The target was RppH_4, a protein from Pseudomonadota, and the sequence used may represent only one domain of it.

Target sequence: MRERKAARLMVISPAKQVLLFRFVHKDGALAGRNYWATPGGGVEAGETYHSAAIRELREETGITVSGVGESVAERSFPLMLPSGETVLAIERYFVVRAPSEALSRAEWTAEETQVMADHRWWSAAELRTTTDTVWPQGLVEMLEDAGAF

The binder was a 124-residue nanobody (VHH), numbered here sequentially along its chain rather than by an antibody scheme.

Starting sequence: QVQLVESGGGLVQAGGSLRLSCAASRRTESINFMAWFRQAPGKEREFVAKINLLSDSTTYGDSVKGRFTISRDNAEYLVYLQMDSLKPEDTAVYYCAAQEGEIWFKSARYYDYWGQGTQVTVSS

In silico complex, binder last:
């Protein structure tokens, strides 16, 4: 199974809410799927997890940082891509403390524009009670373990 | 139920090397992460190294990076910690630990299984 490395961003507001994007897939192998997930994306050739985290943060939120700390969690799982290919996803999670809830969509790719339907800042209480699909599982635990919640 | 047994601890002079082993009593598909922790007298338990059993992805604590190497032998249900360039501050009880599930958490409280520990003593 091909490995796909990804960096994910747990972006925390001053009010201790985490940023999630709503993904809605209308076609392809993932058609009909609707879920909330952390910002982030694949590590490109020649990148580290850290540089991918910085790049994806800027592209998806407009937030620019000079660095990120150590990742605080890792997931590995079989993942079906929109192409229909199944890969072994290896995702590392980074906490980023945002100065405000302001976001920019200026650097969204065409793919992001098509599937990223919305964003929302979530409290720990909301995450614990929601019936919506939220990825990753264990998001509240990751944030609490990191001292961000 | 999985049982973890460490071996390979002992007394070594500074600058020396040791290799610790962790044997699991059985392999389960739900255990995806194995790690080493250590605890020196009067200190909190410290993360040393982790290996992802699905991908061989590794993570190291800052104090050991570049000196220690975690690895595994898939056929024997063994995880190793190769410790090189040992220092007196590496003296501790070393624990093997395992996490079930898809998510690795660094914090010790999320580990499902623990060994009894093996003493490593580094003399100057």
């Amino acid at each position: 199974m091909r490995e796909r490395k990804a960096a994910r961003l747990m972006v925390i507001s001053p009010a201790k809410q985490v940023l999630l994007f709503r993904f809605v897939h209308k076609d392809g192998a993932l058609a009909g799927r609707n879920y909330w997930a952390t910002p982030g994306g694949g590590v490109e050739a020649g990148e580290t997890y850290h540089s991918a985290a910085i790049r994806e943060l800027r592209e998806e939120t407009g937030i620019t940082v000079s660095g990120v700390g150590e990742s605080v969690a890792e997931r590995s799982f079989p993942l079906m891509l929109p192409s229909g290919e199944t890969v072994l996803a290896i995702e590392r999670y980074f906490v980023v403390r945002a100065p405000s809830e302001a976001l920019s969509r200026a650097e969204w790719t065409a793919e992001e524009t098509q599937v990223m339907a919305d964003h929302r800042w979530w409290s720990a209480a909301e995450l614990r009670t929601t019936t919506d699909t939220v990825w990753p599982q264990g998001l509240v635990e990751m944030l609490e373990d990191a001292g961000a919640f | 139920q999985v049982q973890l047994v460490e071996s390979g601890g002992g007394l070594v002079q500074a600058g020396g090397s040791l290799r610790l082993s962790c044997a699991a009593s059985r392999r389960t598909e739900s255990i995806n992460f194995m790690a080493w922790f250590r605890q020196a007298p009067g200190k909190e338990r410290e993360f040393v190294a982790k290996i992802n059993l699905l991908s061989d992805s590794t993570t190291y604590g800052d104090s050991v990076k570049g000196r220690f190497t975690i690895s595994r032998d898939n056929a024997e249900y063994l995880v190793y910690l190769q410790m090189d360039s040992l220092k007196p501050e590496d003296t501790a009880v070393y624990y093997c630990a395992a996490q079930e599930g898809e998510i690795w958490f660094k914090s010790a409280r999320y580990y499902d299984y623990w060994g009894q520990g093996t003493q490593v003593t580094v003399s100057s």

The site on the target combined a strand surface (E3, A73 through F77, L88, I90 and R92), a helix (E141, M142 and D145) and loop residues E70, Q137 and G138. The nanobody's CDR2 lay against the strands, while CDR3 reached both strands and helix. Nothing was measured experimentally: all structures and effects on binding were computed predictions. Each step made one or more replacements in the template, the best design up to that point.

## Step 1: Position 105

F105L replaced a CDR3 phenylalanine that rested against the target's helix at E141 and M142. The predicted effect was positive, and this variant became the template. Leucine kept both contacts, so the position did not require an aromatic ring. A smaller hydrophobic side chain may have fitted the helix more comfortably, although the unchanged partners left the reason open.

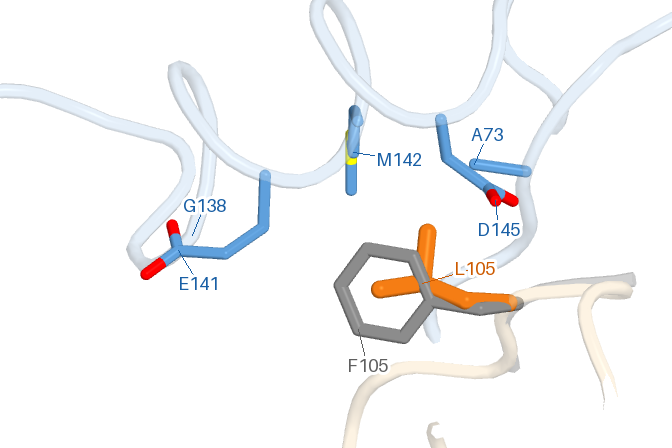
F105L is shown with the old side chain in gray, the new one in orange and target residues, including E141 and M142, in blue. The close-ups each come from a single predicted structure, whose polar contacts are dashed; the description keeps to bonds found in a majority of the models.

## Step 2: Positions 109 and 110

R109A+Y110M changed two CDR3 residues near target D145, which the arginine grazed and the tyrosine lay against. The pair had a negative predicted effect and was dropped. A109 made no lasting contact, and M110 only brushed D145. Removing a positive charge near an acidic residue could have mattered, as could losing the ring's packing.

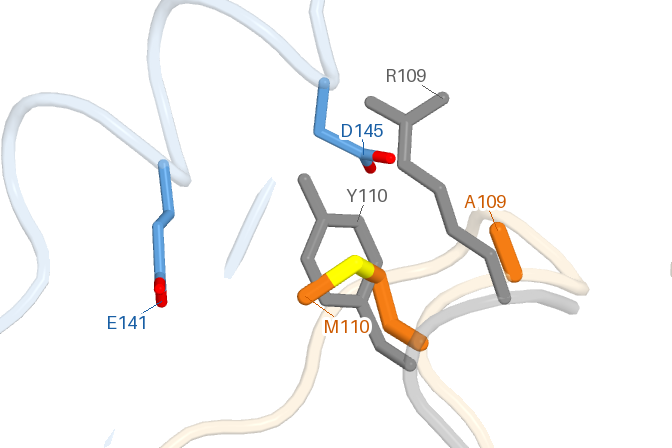
R109A+Y110M is shown with target E141 and D145.

## Step 3: Positions 54 and 110

In L54M+Y110R, the CDR2 leucine had been touching target L88, and the CDR3 tyrosine target D145. The predicted effect was neutral, so the template stayed. M54 packed against target S76 instead, while R110 formed a salt bridge with D145. Either both exchanges were tolerated, or a gain at one position offset a loss at the other.

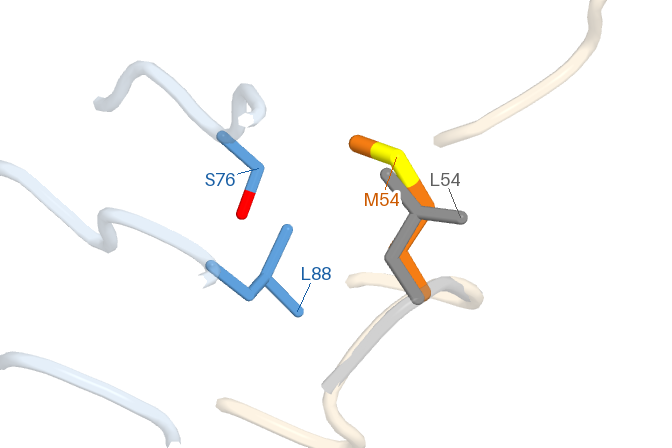
L54M is shown with target S76 and L88.

## Step 4: Position 99

Q99L put a hydrophobic side chain in place of a CDR3 glutamine that had no stable contact with the target. The prediction was essentially unchanged, and the replacement was not kept. Leucine also stayed clear of the target, which probably left it nothing to contribute.

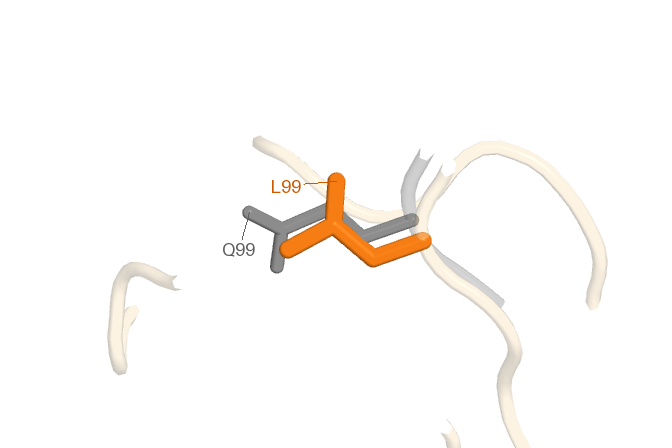
Q99L is shown, with no target residue near enough to draw.

## Step 5: Positions 103 and 107

I103S+S107V reversed the polarity of two CDR3 positions. The isoleucine had leaned on target R75 and Q137, and the serine had hydrogen-bonded to target D145. The predicted effect was strongly negative, and the template was retained. The variant could not be placed reliably on the target. Serine offers little packing surface and valine has no hydroxyl, so either replacement could have removed a useful interaction.

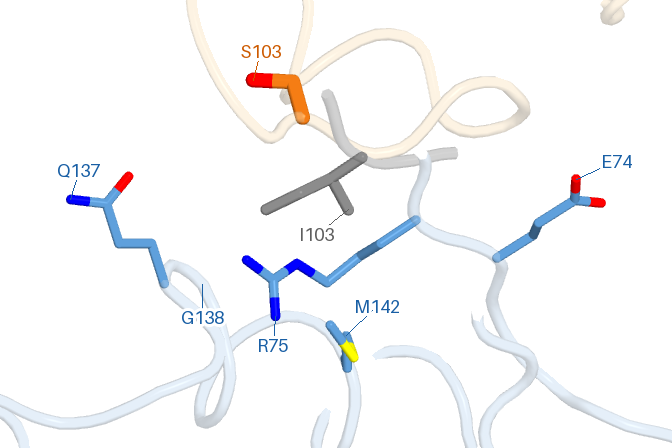
I103S is shown with target residues including R75, Q137 and M142.

## Step 6: Position 52

N52H replaced the CDR2 asparagine that hydrogen-bonded to both E74 and S76 on the target strand. This single replacement had a large negative predicted effect and was discarded. No dependable binding arrangement emerged. Histidine can form hydrogen bonds, but its ring is bulkier and holds its polar atoms differently, so it probably could not reproduce the amide's fit.

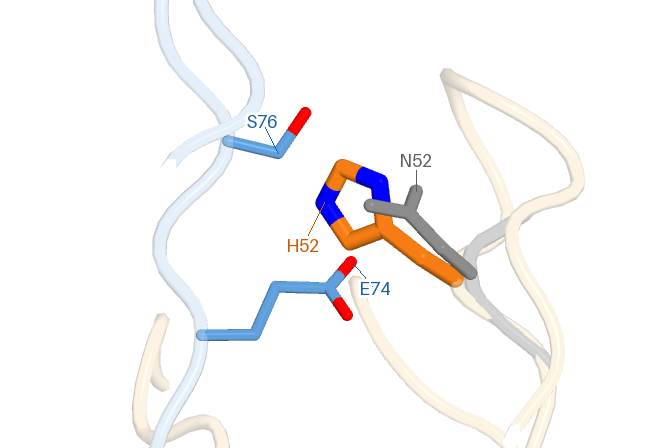
N52H, laid onto the template's pose, is shown with target E74 and S76.

## Step 7: Positions 57 and 103

S57H+I103R enlarged a CDR2 serine that hydrogen-bonded to target E74 and R92, and charged the CDR3 isoleucine lying against target R75 and Q137. The template stood, because the predicted effect was sharply negative.

H57 instead hydrogen-bonded to target E3 and touched I90, while R103 formed a salt bridge with target E141 and packed against M142. Binder L54 also picked up target S76. These new contacts apparently did not make up for the original ones, though neither replacement could be blamed individually.

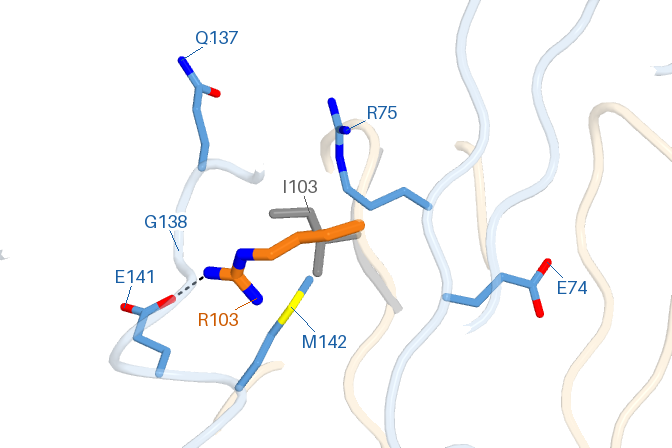
I103R is shown with target residues including R75, Q137, E141 and M142.

## Step 8: Position 52

N52V exchanged the CDR2 amide bonded to target E74 and S76 for a compact, nonpolar side chain. The predicted effect was heavily negative, and asparagine remained. The model found no convincing placement for the nanobody. Read alongside histidine, valine suggested that neither polarity nor small size was enough alone: the position seemed to need hydrogen-bonding groups in a particular geometry.

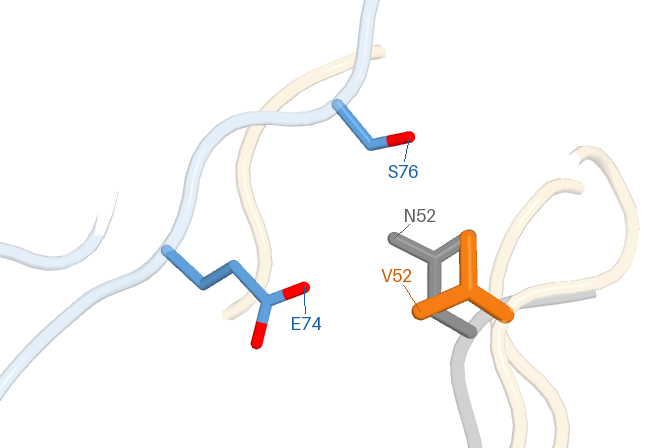
N52V is shown with target E74 and S76.

## Step 9: Positions 28 and 32

T28D+N32Y altered two CDR1 residues, neither of which touched the target consistently. Together they had a positive predicted effect, and both joined F105L in the template. D28 remained out of contact, and Y32 only skimmed target S76. So little contact did not explain the gain. An influence on loop shape or overall charge was possible, but the two replacements were not tested separately.

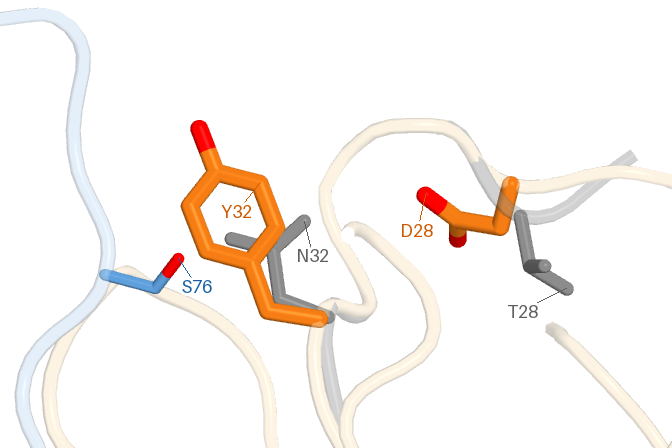
T28D+N32Y is shown with target S76.

## Step 10: Positions 52 and 54

N52D+L54Y changed the CDR2 asparagine bonded to target E74 and S76, together with the leucine resting on target L88. A large negative effect was predicted, and neither replacement was kept. The complex had no trustworthy pose. Aspartate resembles asparagine in shape, but it lacks the amide's hydrogen-bond donor and would bring a negative charge beside E74. The bulkier tyrosine may have contributed too.

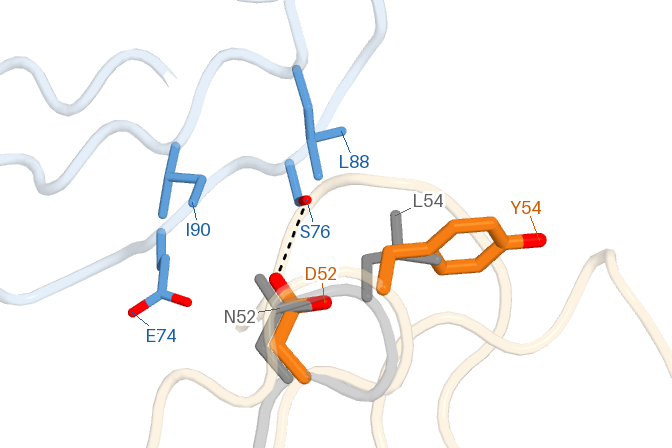
N52D+L54Y is shown with target E74, S76, L88 and I90.

## Step 11: Position 99

Q99L was tried on the template that now carried the CDR1 replacements, where the glutamine still lacked a regular target partner. Once again the predicted effect was neutral, and the template stayed. Leucine found no partner either, so the altered CDR1 had apparently given this position no new role.

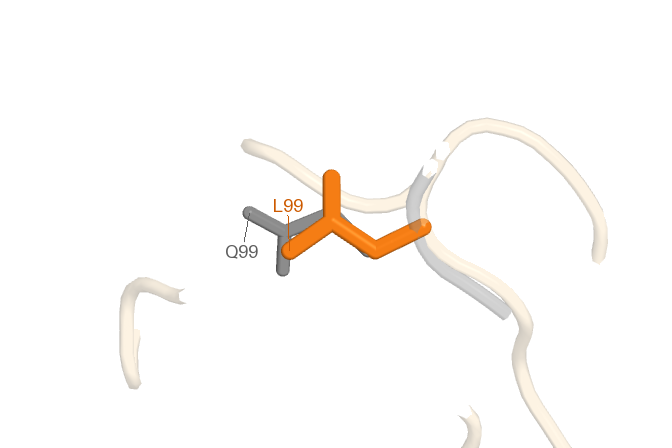
Q99L is shown without target residues, none being close enough.

## Step 12: Positions 100 and 112

E100K+D112N reversed one negative charge in CDR3 and neutralized another, at positions with no persistent target contact. The predicted effect was negligible, and the pair was set aside. Neither new side chain engaged the target. Although the site held several acidic residues, adding positive charge away from them seemed to offer little.

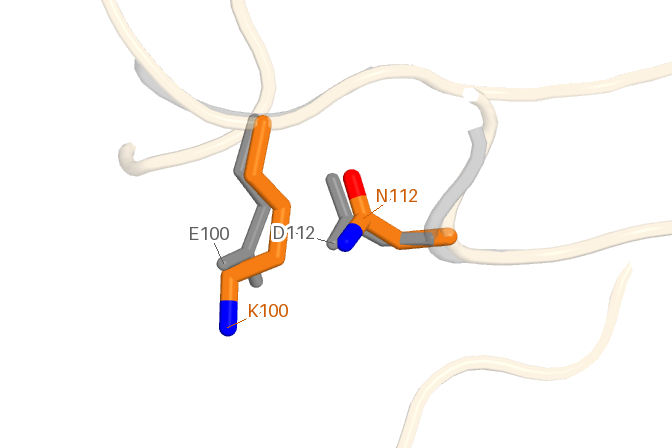
E100K+D112N is shown, with no target residue within drawing range.

## Step 13: Positions 29 and 99

E29D+Q99L shortened an acidic CDR1 side chain and repeated the CDR3 leucine replacement; both original residues were out of steady contact with the target. With a neutral predicted effect, the variant did not displace the template. The new residues likewise made no contacts. Binder L105 lost its packing against target E141, suggesting that this particular contact was dispensable here.

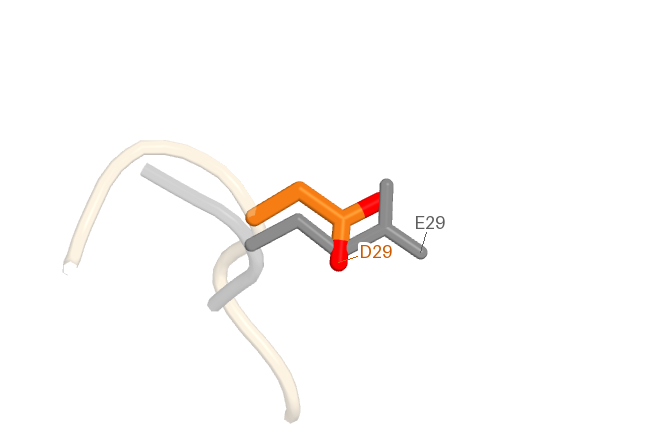
E29D is shown, with no target residue nearby to draw.

## Step 14: Positions 54 and 59

L54P+T59N replaced two CDR2 residues, the leucine against target L88 and a threonine at the fringe of target R92. The predicted effect was strongly negative, leaving the template in place. P54 made only glancing contact with target E3, S76 and L88, while N59 hydrogen-bonded to target S71. Over in CDR3, binder E102 lost its salt bridge with target R75. Proline's constrained backbone or the asparagine's new bond may have shifted the nanobody enough to disturb another loop.

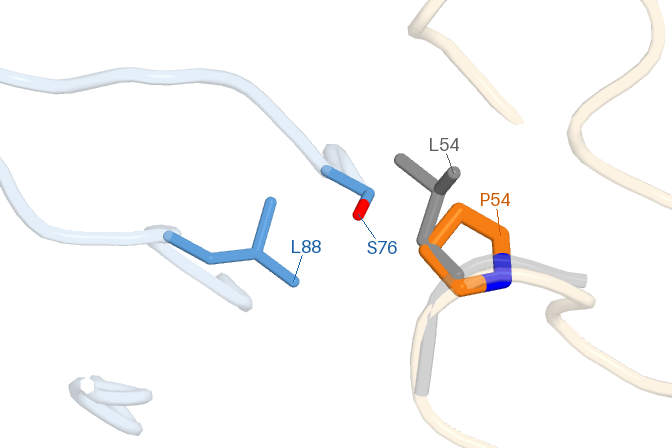
L54P is shown with target S76 and L88.

## Step 15: Positions 54 and 110

L54Y+Y110L swapped residue types between the CDR2 position touching target L88 and the CDR3 position touching target D145. The swap's predicted effect was markedly negative, and it was not adopted. Y54 scarcely reached L88, and L110 had no stable contact. Binder L105 gained target A73, but binder S107 lost its hydrogen bond to D145. The design had loosened at both edited positions, and either could have accounted for the decline.

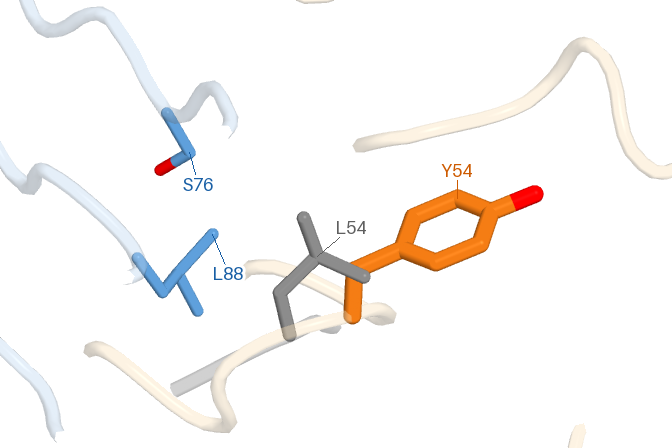
L54Y is shown with target S76 and L88.

## Step 16: Positions 33 and 107

F33S+S107N removed a CDR1 ring lying against target E74 and enlarged the CDR3 serine hydrogen-bonded to target D145. The predicted effect was negative by a wide margin, so the template was unchanged. No well-defined complex was obtained. Losing the ring may have left E74 poorly supported, and asparagine, though polar, may have been too long to preserve the serine's bond.

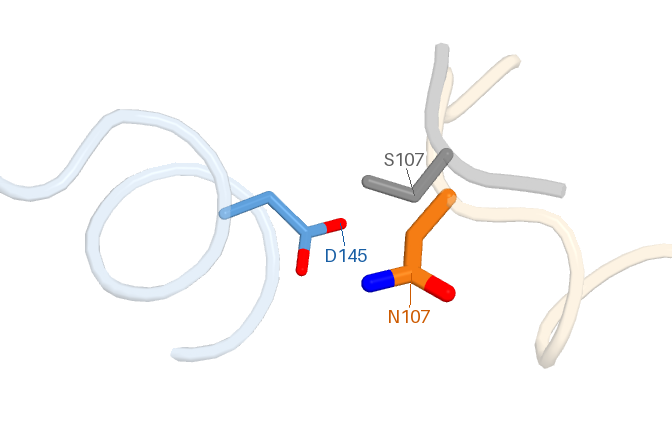
S107N is shown with target D145.

## Step 17: Positions 54 and 57

L54F+S57Y placed aromatic rings at two CDR2 positions, where leucine had met target L88 and serine had bonded to target E74 and R92. This pair had a large negative predicted effect and was not carried forward. The nanobody's position on the target became uncertain. Two rings may have crowded the strand surface, and tyrosine's hydroxyl would sit much farther from the backbone than serine's.

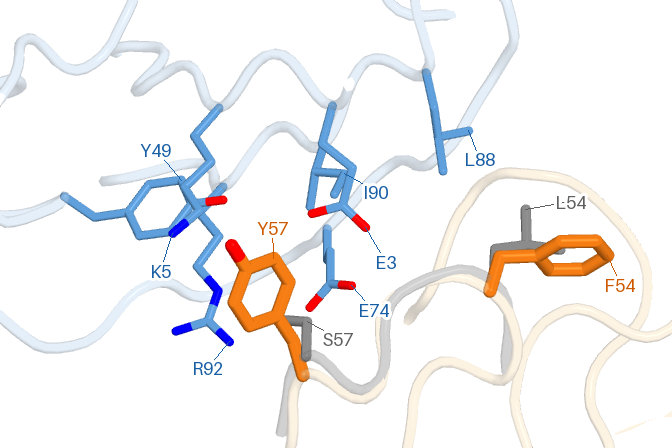
L54F+S57Y is shown with target residues including E74, L88, I90 and R92.

## The resulting design

The best design was the template from step 9, carrying T28D+N32Y+F105L. Its predicted improvement over the start was large, and its interface was modelled with confidence.

Final sequence: QVQLVESGGGLVQAGGSLRLSCAASRRDESIYFMAWFRQAPGKEREFVAKINLLSDSTTYGDSVKGRFTISRDNAEYLVYLQMDSLKPEDTAVYYCAAQEGEIWLKSARYYDYWGQGTQVTVSS

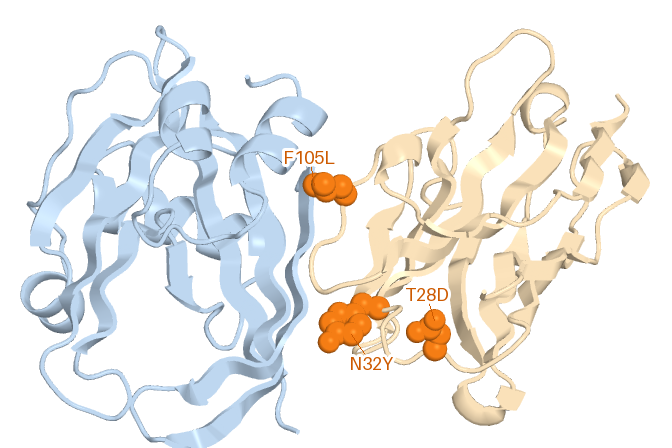
The whole final complex is shown with the target in pale blue, the binder in pale orange and side chains that differ from the start as orange spheres.

## What the target wanted

The predictions favored a close polar fit around target E74, S76 and R92. Binder K50 formed a salt bridge with E74, N52 bonded to E74 and S76, and S57 bonded to E74 and R92, which also met the backbone of binder T58. The evidence was clearest for asparagine at 52, where histidine and valine each caused a large predicted loss alone.

Along the same strand, binder E102 and W104 made backbone hydrogen bonds with target S76 and E74. E102 also paired with target R75, while binder I103 packed against R75 and F33 against E74. Framework K65 added a salt bridge with target E70. K50, T58, K65, E102 and W104 were never varied, so their value was inferred from the model alone.

At the helix, the predictions preferred leucine to phenylalanine at binder position 105, against target E141 and M142. Target D145 was held by binder S107, the backbone of K106 and the ring of Y110, with arginine at 110 tolerated in one pair. Against target L88, the predictions favored an aliphatic side chain at binder position 54: leucine, or possibly methionine. D28 and Y32 were best kept together.

The predictions argued against replacing N52 and, less directly because the replacements came in pairs, against rings or proline at 54, bulk at 57, and giving up F33, I103 or S107. New salt bridges did not by themselves bring a predicted gain, and the replacements tried at 29, 99, 100 and 112 made little difference.